Interviewer: The starting design is a 64-residue minibinder against a gammaproteobacterial 2-amino-4-hydroxy-6-hydroxymethyldihydropteridine diphosphokinase.

Target: MIVYLGVGSNIDADHHINIAKQAIQTYYPSSQFSRTFESEAVGFVGDNFLNLVAEIETSTPLEQLIEDIKHLEDQLGRVRGGEKFSSRTIDIDILLYGDLICEKPIVLPRDEILENAYVLWPLSEMRPLLKVPGSNQTYSQKWQAFNKDSQKIVPLDKNG

Starting design: SKYTLEDVRKDAGAFARARSVFLFLVRRYENFEPTERVKHDIEIFGDIFLFFARRIAVRAAALR

Here is the predicted structure of the unmutated complex.
């Protein structure tokens, strides 16, 4: 099964993104990564967000994969405090699970893919021919139609 | 769904990769205090290889 993960951080983000890539490669040795993108922190004062998309291959069923990704996210964020007041240093979201369309146990395809440049740009660049599940349109076509002035984002890697 | 021998091999691979990173970091810093970033990395890869060791031990018992 080919799966796409959204990876993001805004706390010591360069370090946490780097270690997340290494940890994902440890879990999933065939993993590949998009370029990393930087965007402004929305709704609060803080460091900019760094985001990328990871492609992994796994035979793990979706429900178990949700638990595995949650555990990996917790491992990466364990630097500090109790759960009530924890800052999350890394977010890892399942974006696509093959071409599966579902509402449970999670909503797939993840809505943020078509709504947020920090997901759509890296995914469409990484897999320009990948089709939106249930559609004849590619993610590259969705990116071409995206209102790019609506969201402030820049790539960090030039050889991505 | 069911944990298989192929799944054991994959988890053993993940264990070995995580353990290698962990040991590399520990040995590189055996003679001086690591930075907070390096301490974090050591903890992460330590947790990862123990996670896979535990998964193998628990789930492989069900294979018989």
């Amino acid at each position: 099964m080919i799966v796409y993960l959204g990876v993001g951080s805004n706390i010591d983000a360069d370090h946490h993104i780097n270690i997340a890539k290494q940890a994902i490669q440890t879990y999933y040795p065939s993993s590949q990564f998009s370029r990393t993108f930087e965007s402004e922190a929305v709704g609060f004062v803080g460091d900019n967000f760094l985001n990328l998309v990871a492609e992994i291959e796994t035979s793990t069923p979706l429900e178990q994969l949700i638990e595995d990704i949650k555990h990996l996210e917790d491992q990466l964020g364990r630097v500090r405090g109790g759960e009530k007041f924890s800052s999350r240093t890394i977010d890892i979201d399942i974006l696509l699970y093959g071409d599966l369309i579902c509402e449970k146990p999670i909503v797939l395809p993840r809505d943020e893919i078509l709504e947020n440049a920090y997901v759509l740009w890296p995914l469409s660049e990484m897999r320009p021919l990948l089709k939106v599940p249930g559609s004849n349109q590619t993610y590259s076509q969705k990116w071409q139609a995206f209102n790019k002035d609506s969201q402030k984002i820049v790539p960090l890697d030039k050889n991505g | 769904s069911k944990y298989t021998l192929e799944d054991v091999r994959k988890d053993a691979g993940a264990f070995a990769r995580a353990r290698s990173v962990f040991l590399f970091l520990v040995r590189r810093y055996e003679n001086f205090e690591p930075t907070e970033r390096v301490k974090h990395d050591i903890e992460i890869f330590g947790d990862i290889f123990l996670f896979f060791a535990r998964r193998i031990a628990v789930r492989a018992a069900a294979l018989r």

How does it sit?

Designer: Its second helix lies against target helices, with binder Ile44, Phe45, Ile48, Phe51 and Phe52 covering a patch that includes target Ile19, Ala23, Tyr27 and Leu76. Polar contacts surround them. All structures and binding changes here come from computation, not from measurement.

Interviewer: What does p.Phe15Arg do to the binder?

Designer: Phe15, on the first helix, has no steady target contact. Predicted binding is far weaker, and no reliable bound arrangement emerges. The contacts don't explain this, though the binder's own packing may suffer.

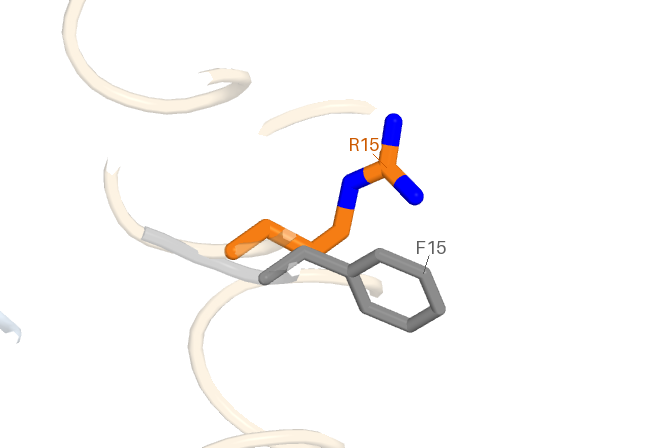
Close-up of p.Phe15Arg, with the old side chain gray and the new one orange; target residues, otherwise blue, are too distant to appear. Here and below, any dashes link polar atoms that lie close in one sampled model; only those that persist from model to model count as bonds in the text.

Interviewer: And p.Phe51Tyr + p.Arg59Pro?

Designer: Phe51 rests against target Tyr27 and His71, while Arg59 hydrogen-bonds to target Gln64. The pair is predicted to be strongly deleterious, leaving the binder's placement uncertain. The hydroxyl may be awkward to bury, or proline may break the helix.

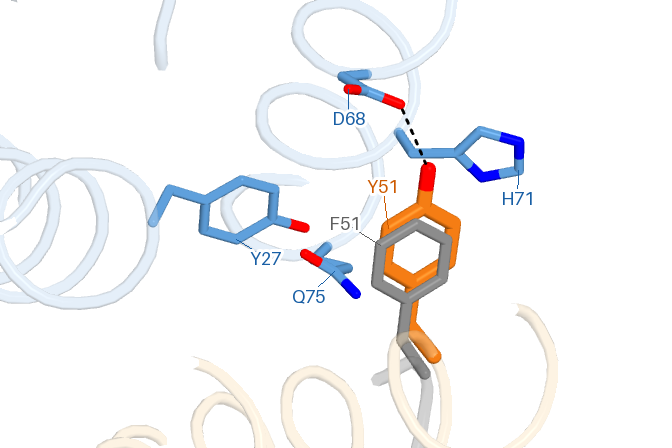
The p.Phe51Tyr substitution beside target Tyr27, Asp68, His71 and Gln75.

Interviewer: What about p.Arg17Asn + p.Arg55His?

Designer: Arg17 hydrogen-bonds to the backbone of target Thr26 and touches Pro29; Arg55 forms a salt bridge with target Asp68. Predicted affinity decreases sharply, with no dependable docking. Both replacements may be too short to reach those partners.

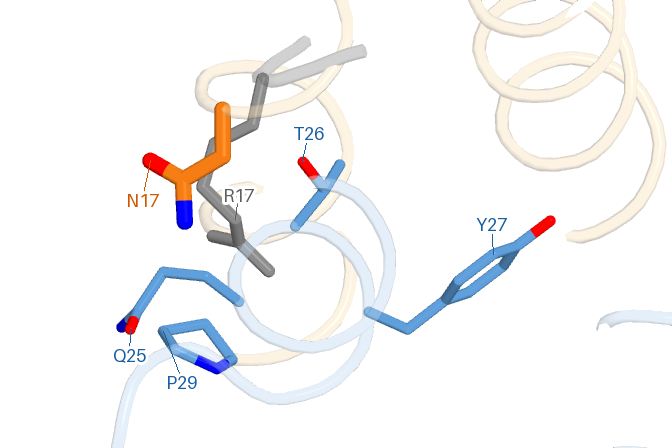
The p.Arg17Asn substitution near target Thr26 and Pro29.

Interviewer: And p.Arg55Ala alone?

Designer: This removes the arginine paired with target Asp68. Predicted binding is much weaker, and the complex is poorly defined. That suggests the salt bridge anchors this end of the helix.

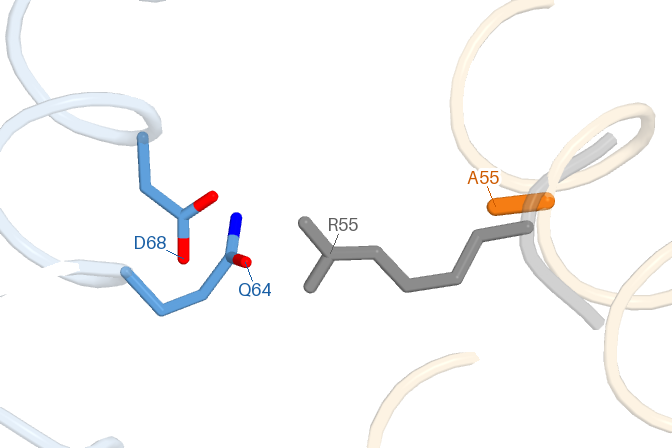
The p.Arg55Ala substitution with target Gln64 and Asp68.

Interviewer: How does p.Arg17Leu + p.Phe52Leu fare?

Designer: Arg17 meets target Thr26 and Pro29, and Phe52 leans on target Tyr27. Predicted affinity decreases greatly, without a clear binding mode. Leucine's side chain offers neither a hydrogen bond nor an aromatic ring, and either loss could matter.

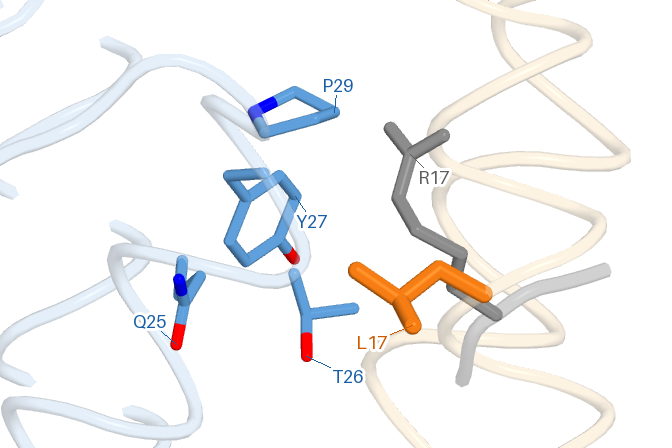
The p.Arg17Leu substitution beside target Thr26, Tyr27 and Pro29.

Interviewer: What of p.Asp41Tyr + p.Ile44Ser?

Designer: Asp41 hydrogen-bonds to target His15, Ile44 touches target Leu76, and both contact target Ile19. The variant is predicted to be highly deleterious and cannot be placed reliably. Tyrosine may crowd the histidine, while serine may leave nonpolar surface uncovered.

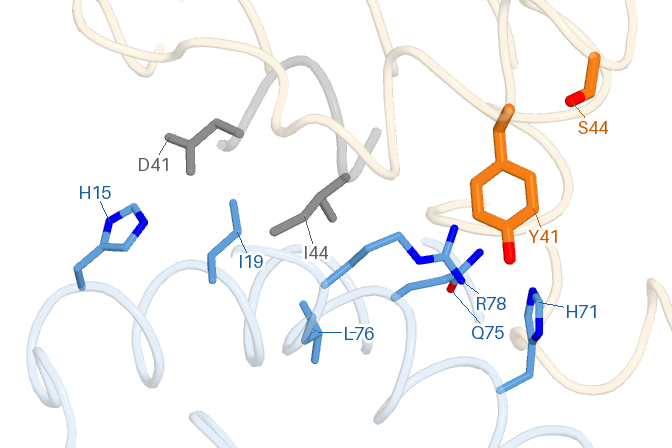
The p.Asp41Tyr + p.Ile44Ser variant overlaid on the current lead's pose, near target His15, Ile19 and Leu76.

Interviewer: And p.Asp47Pro + p.Ile48Tyr?

Designer: Asp47 has a backbone hydrogen bond with target Gln75 and a salt bridge with Arg78. Binder Ile48 sits against target Ala23 and Tyr27. Predicted binding is far weaker, with no convincing complex. Proline could kink the helix, and tyrosine could be too bulky.

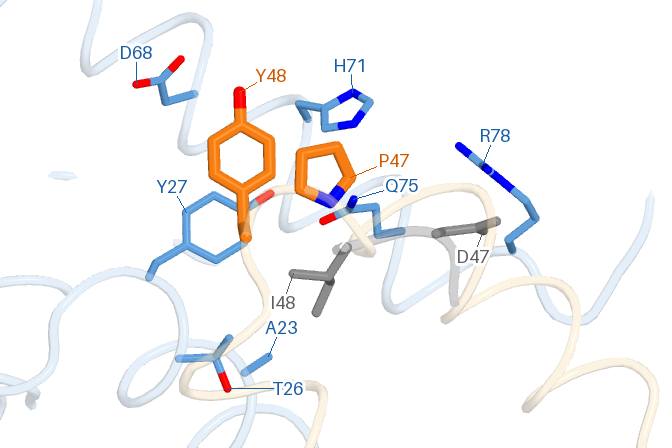
The p.Asp47Pro + p.Ile48Tyr variant overlaid on the current lead's pose, near target Ala23, Tyr27, Gln75 and Arg78.

Interviewer: What happens with p.Lys10Arg + p.Leu23Asp?

Designer: Both lie on the first helix, where Lys10 hydrogen-bonds to target Ser59 and Leu23 has no lasting target contact. Predicted affinity increases, making this the current lead. Arg10 reaches both Ser59 and Thr60 in a target loop, while Asp23 stays out of the interface. Either the added bond or a more polar binder surface might contribute.

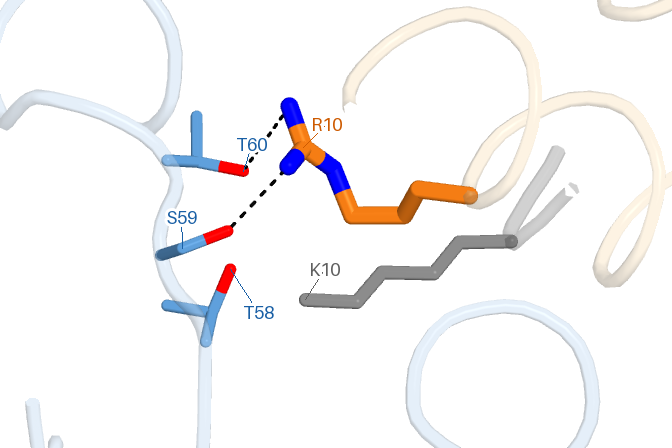
The p.Lys10Arg substitution with target Thr58, Ser59 and Thr60.

Interviewer: On that background, p.Arg37Lys + p.Phe45Met?

Designer: Arg37 pairs with target Asp12 and lies against His15; Phe45 covers target Ile19, Gln22 and Ala23. The combination is predicted to be strongly deleterious, with docking left unresolved. Charge and hydrophobicity are retained, so the flat shape of one or both original side chains may matter.

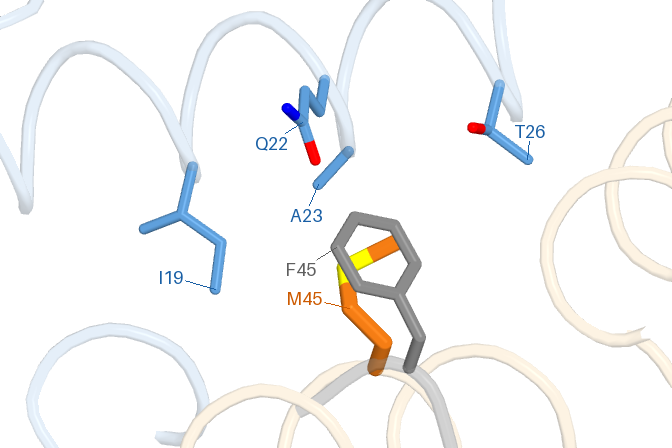
The p.Phe45Met substitution against target Ile19, Gln22 and Ala23.

Interviewer: And p.Ile48Met?

Designer: In the current lead, Ile48 touches target Tyr27. Predicted binding is weaker. Methionine reaches target Ala23 and Thr26 as well, but its flexible chain probably fits less snugly than branched isoleucine.

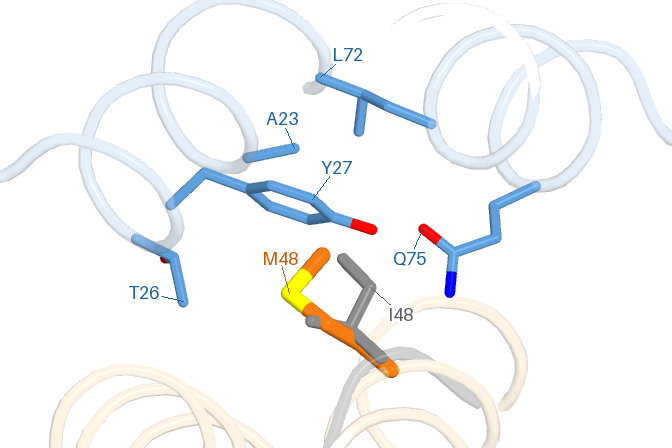
The p.Ile48Met substitution beside target Ala23, Thr26 and Tyr27.

Interviewer: What about p.Phe32Gly?

Designer: Phe32 sits in the loop between the binder's helices, without a steady target partner. The substitution is predicted to be beneficial and is carried forward. Gly32 has no partner either, and binder Ile44 loses contact with target Ile19 and Leu76. The contacts don't account for the gain; glycine may ease the turn.

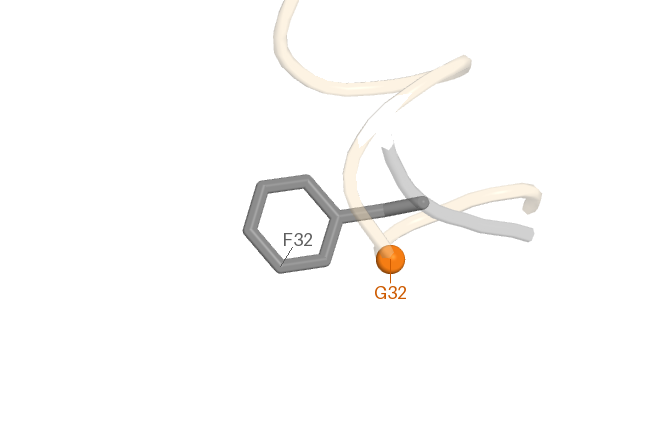
The p.Phe32Gly substitution, with no target residue near enough to draw.

Interviewer: How about p.Phe15Arg + p.Phe24Ala?

Designer: Neither first-helix phenylalanine consistently touches the target. Predicted affinity increases, and both substitutions join the current lead. The new residues also stay off the target, so the effect is presumably indirect. Arg15 was predicted to be very deleterious in the starting design; Ala24 or the intervening substitutions may change how it is accommodated.

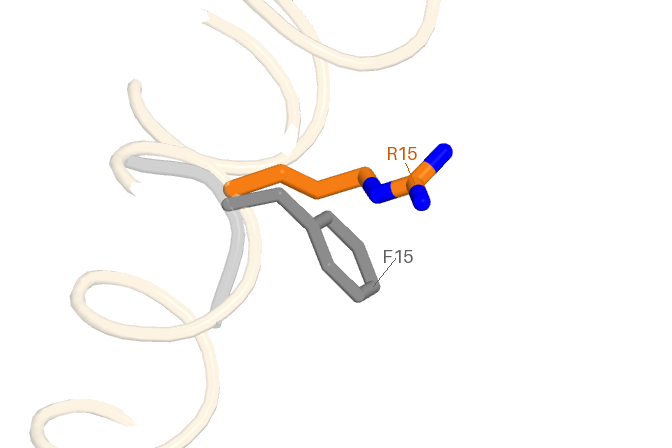
The p.Phe15Arg substitution, with no target residue within drawing range.

Interviewer: And p.Phe45Asn + p.Asp47Tyr?

Designer: Phe45 spans target Ile19, Gln22 and Ala23, and Asp47 pairs with target Arg78. Predicted binding is much weaker, with no trustworthy placement. A hydrophobic cover and a charge pair go together, and either could be responsible.

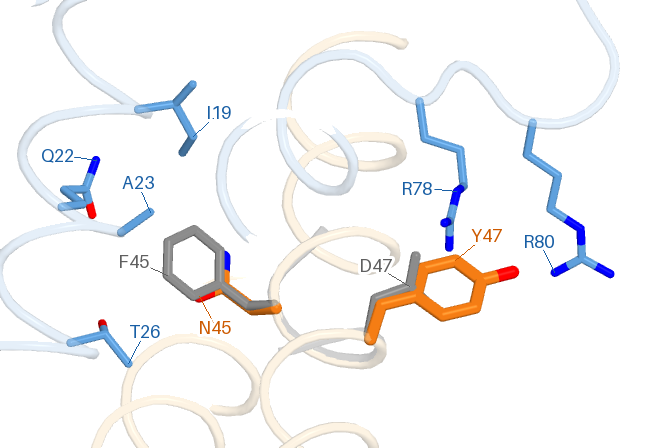
The p.Phe45Asn + p.Asp47Tyr variant overlaid on the current lead's pose, near target Ile19, Gln22, Ala23 and Arg78.

Interviewer: What does p.Ile48Phe do?

Designer: Ile48 now contacts target Ala23 and Tyr27. Predicted affinity decreases steeply. The ring keeps those partners and adds target His71, Leu72, Gln75 and Leu76, but binder Phe51 loses target Tyr27. An oversized residue seems to gain contacts by displacing its neighbour.

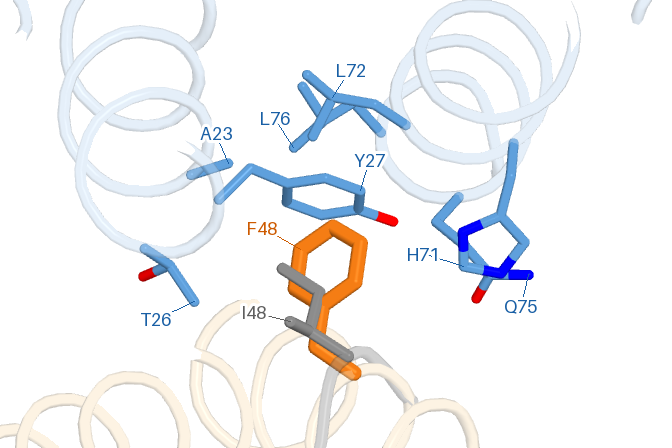
The p.Ile48Phe substitution among target Ala23, Tyr27, His71, Leu72, Gln75 and Leu76.

Interviewer: And p.Arg10Glu?

Designer: Arg10 hydrogen-bonds to target Ser59. Predicted binding is stronger, so Glu10 enters the current lead. It only grazes that serine, while binder Ile44 regains target Leu76 and binder Glu43 loses target Arg80. The hydrogen bond appears dispensable, and the gain may reflect a shift in seating.

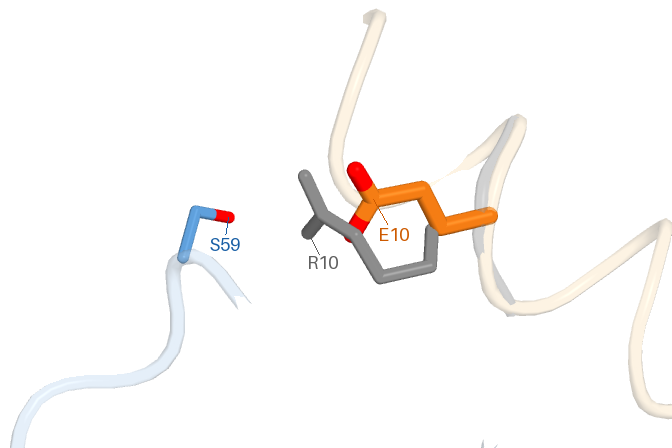
The p.Arg10Glu substitution near target Ser59.

Interviewer: What about p.Glu36Gln?

Designer: Glu36, early in the second helix, forms a salt bridge with target Arg80. The substitution is predicted to be strongly deleterious. Glutamine still hydrogen-bonds to that arginine, but binder Asp41 loses target Ile19 and binder Phe51 loses target Tyr27. Binder Ala14 now meets that tyrosine, and binder Ile48 reaches target Leu72 and Leu76, suggesting an unfavorable repositioning.

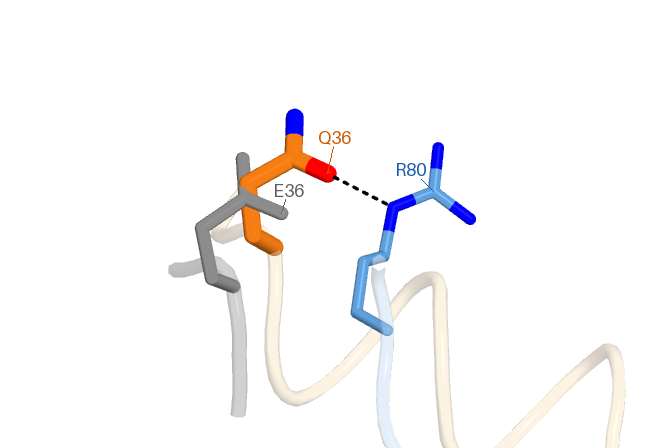
The p.Glu36Gln substitution beside target Arg80.

Interviewer: And p.Glu36Gly?

Designer: This replaces the same partner of target Arg80. It is predicted to be neutral, and the current lead keeps Glu36. Glycine makes no steady target contact, so losing the salt bridge is unlikely by itself to explain the glutamine result.

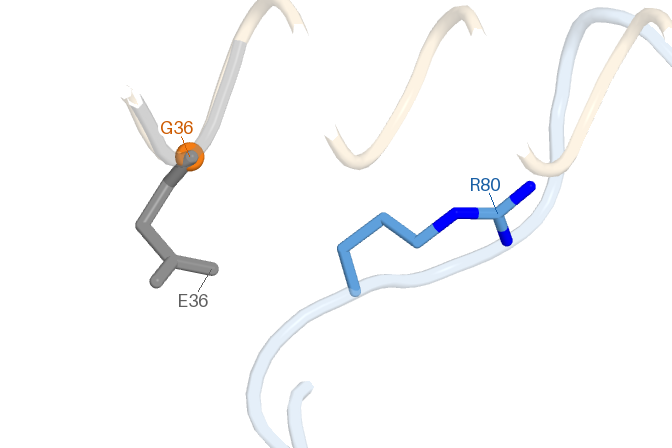
The p.Glu36Gly substitution with target Arg80.

Interviewer: What of p.Glu36Gly + p.Phe51Pro?

Designer: Glu36 pairs with target Arg80, and Phe51 lies against target Tyr27 and His71. Predicted affinity decreases greatly, and no well-defined complex results. Since Gly36 alone is tolerated, proline is the likely cause, removing an aromatic ring and straining the helix.

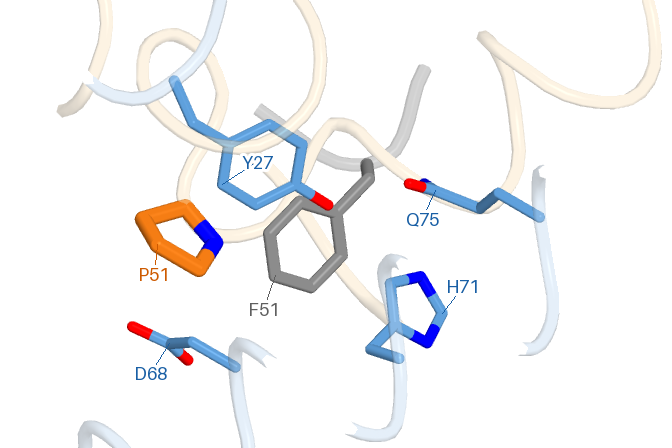
The p.Phe51Pro substitution overlaid on the current lead's pose, near target Tyr27 and His71.

Interviewer: And p.Asp41Leu + p.Ile48Thr?

Designer: Asp41 hydrogen-bonds to target His15 and touches Ile19; Ile48 contacts target Ala23, Tyr27 and Gln75. Predicted binding is far weaker. Leu41 keeps both neighbours without the hydrogen bond, and Thr48 trades its packing for a hydrogen bond to target Gln75. Binder Phe45 loses target Ile19, although binder Arg37, His40 and Ile44 gain contacts. Either switch in polarity could mismatch the surface opposite.

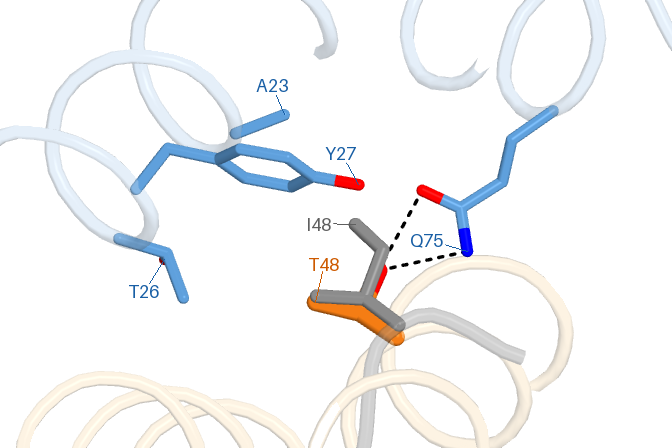
The p.Ile48Thr substitution beside target Ala23, Tyr27 and Gln75.

Interviewer: Which design ranks best overall?

Designer: The one carrying p.Lys10Glu + p.Phe15Arg + p.Leu23Asp + p.Phe24Ala + p.Phe32Gly. Its predicted binding is far stronger than the starting design's, and its interface is modelled with confidence.

Final design: SKYTLEDVREDAGARARARSVFDALVRRYENGEPTERVKHDIEIFGDIFLFFARRIAVRAAALR

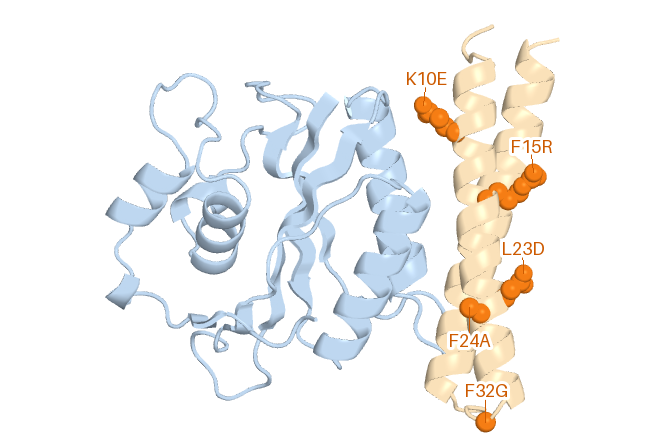
The whole final complex, with the target pale blue, the binder pale orange and side chains that differ from the start as orange spheres.

Interviewer: What does this target want from a binder?

Designer: The predictions favor an unbroken helix with a hydrophobic centre. Compact, branched Ile48 sits over target Ala23 and Tyr27, aromatic Phe51 and Phe52 meet that tyrosine, Phe45 covers target Ile19, and Ile44 touches target Leu76.

Around that centre they favor complementary polar groups, most clearly binder Arg55 opposite target Asp68. Binder Arg17, Arg37, Asp41 and Asp47 meet target Thr26, Asp12, His15 and Arg78 respectively. Among all these binder positions, only 48 and 55 are tested singly, so the others are less certain.

At the periphery, the predictions favor glutamate at binder position 10, glycine in the loop and fewer bulky hydrophobic residues on the first helix, depending on context. Position 36 accepts glutamate or glycine but not glutamine. They disfavor proline in the binding helix, polar replacements in its hydrophobic centre, and longer or bulkier side chains at position 48.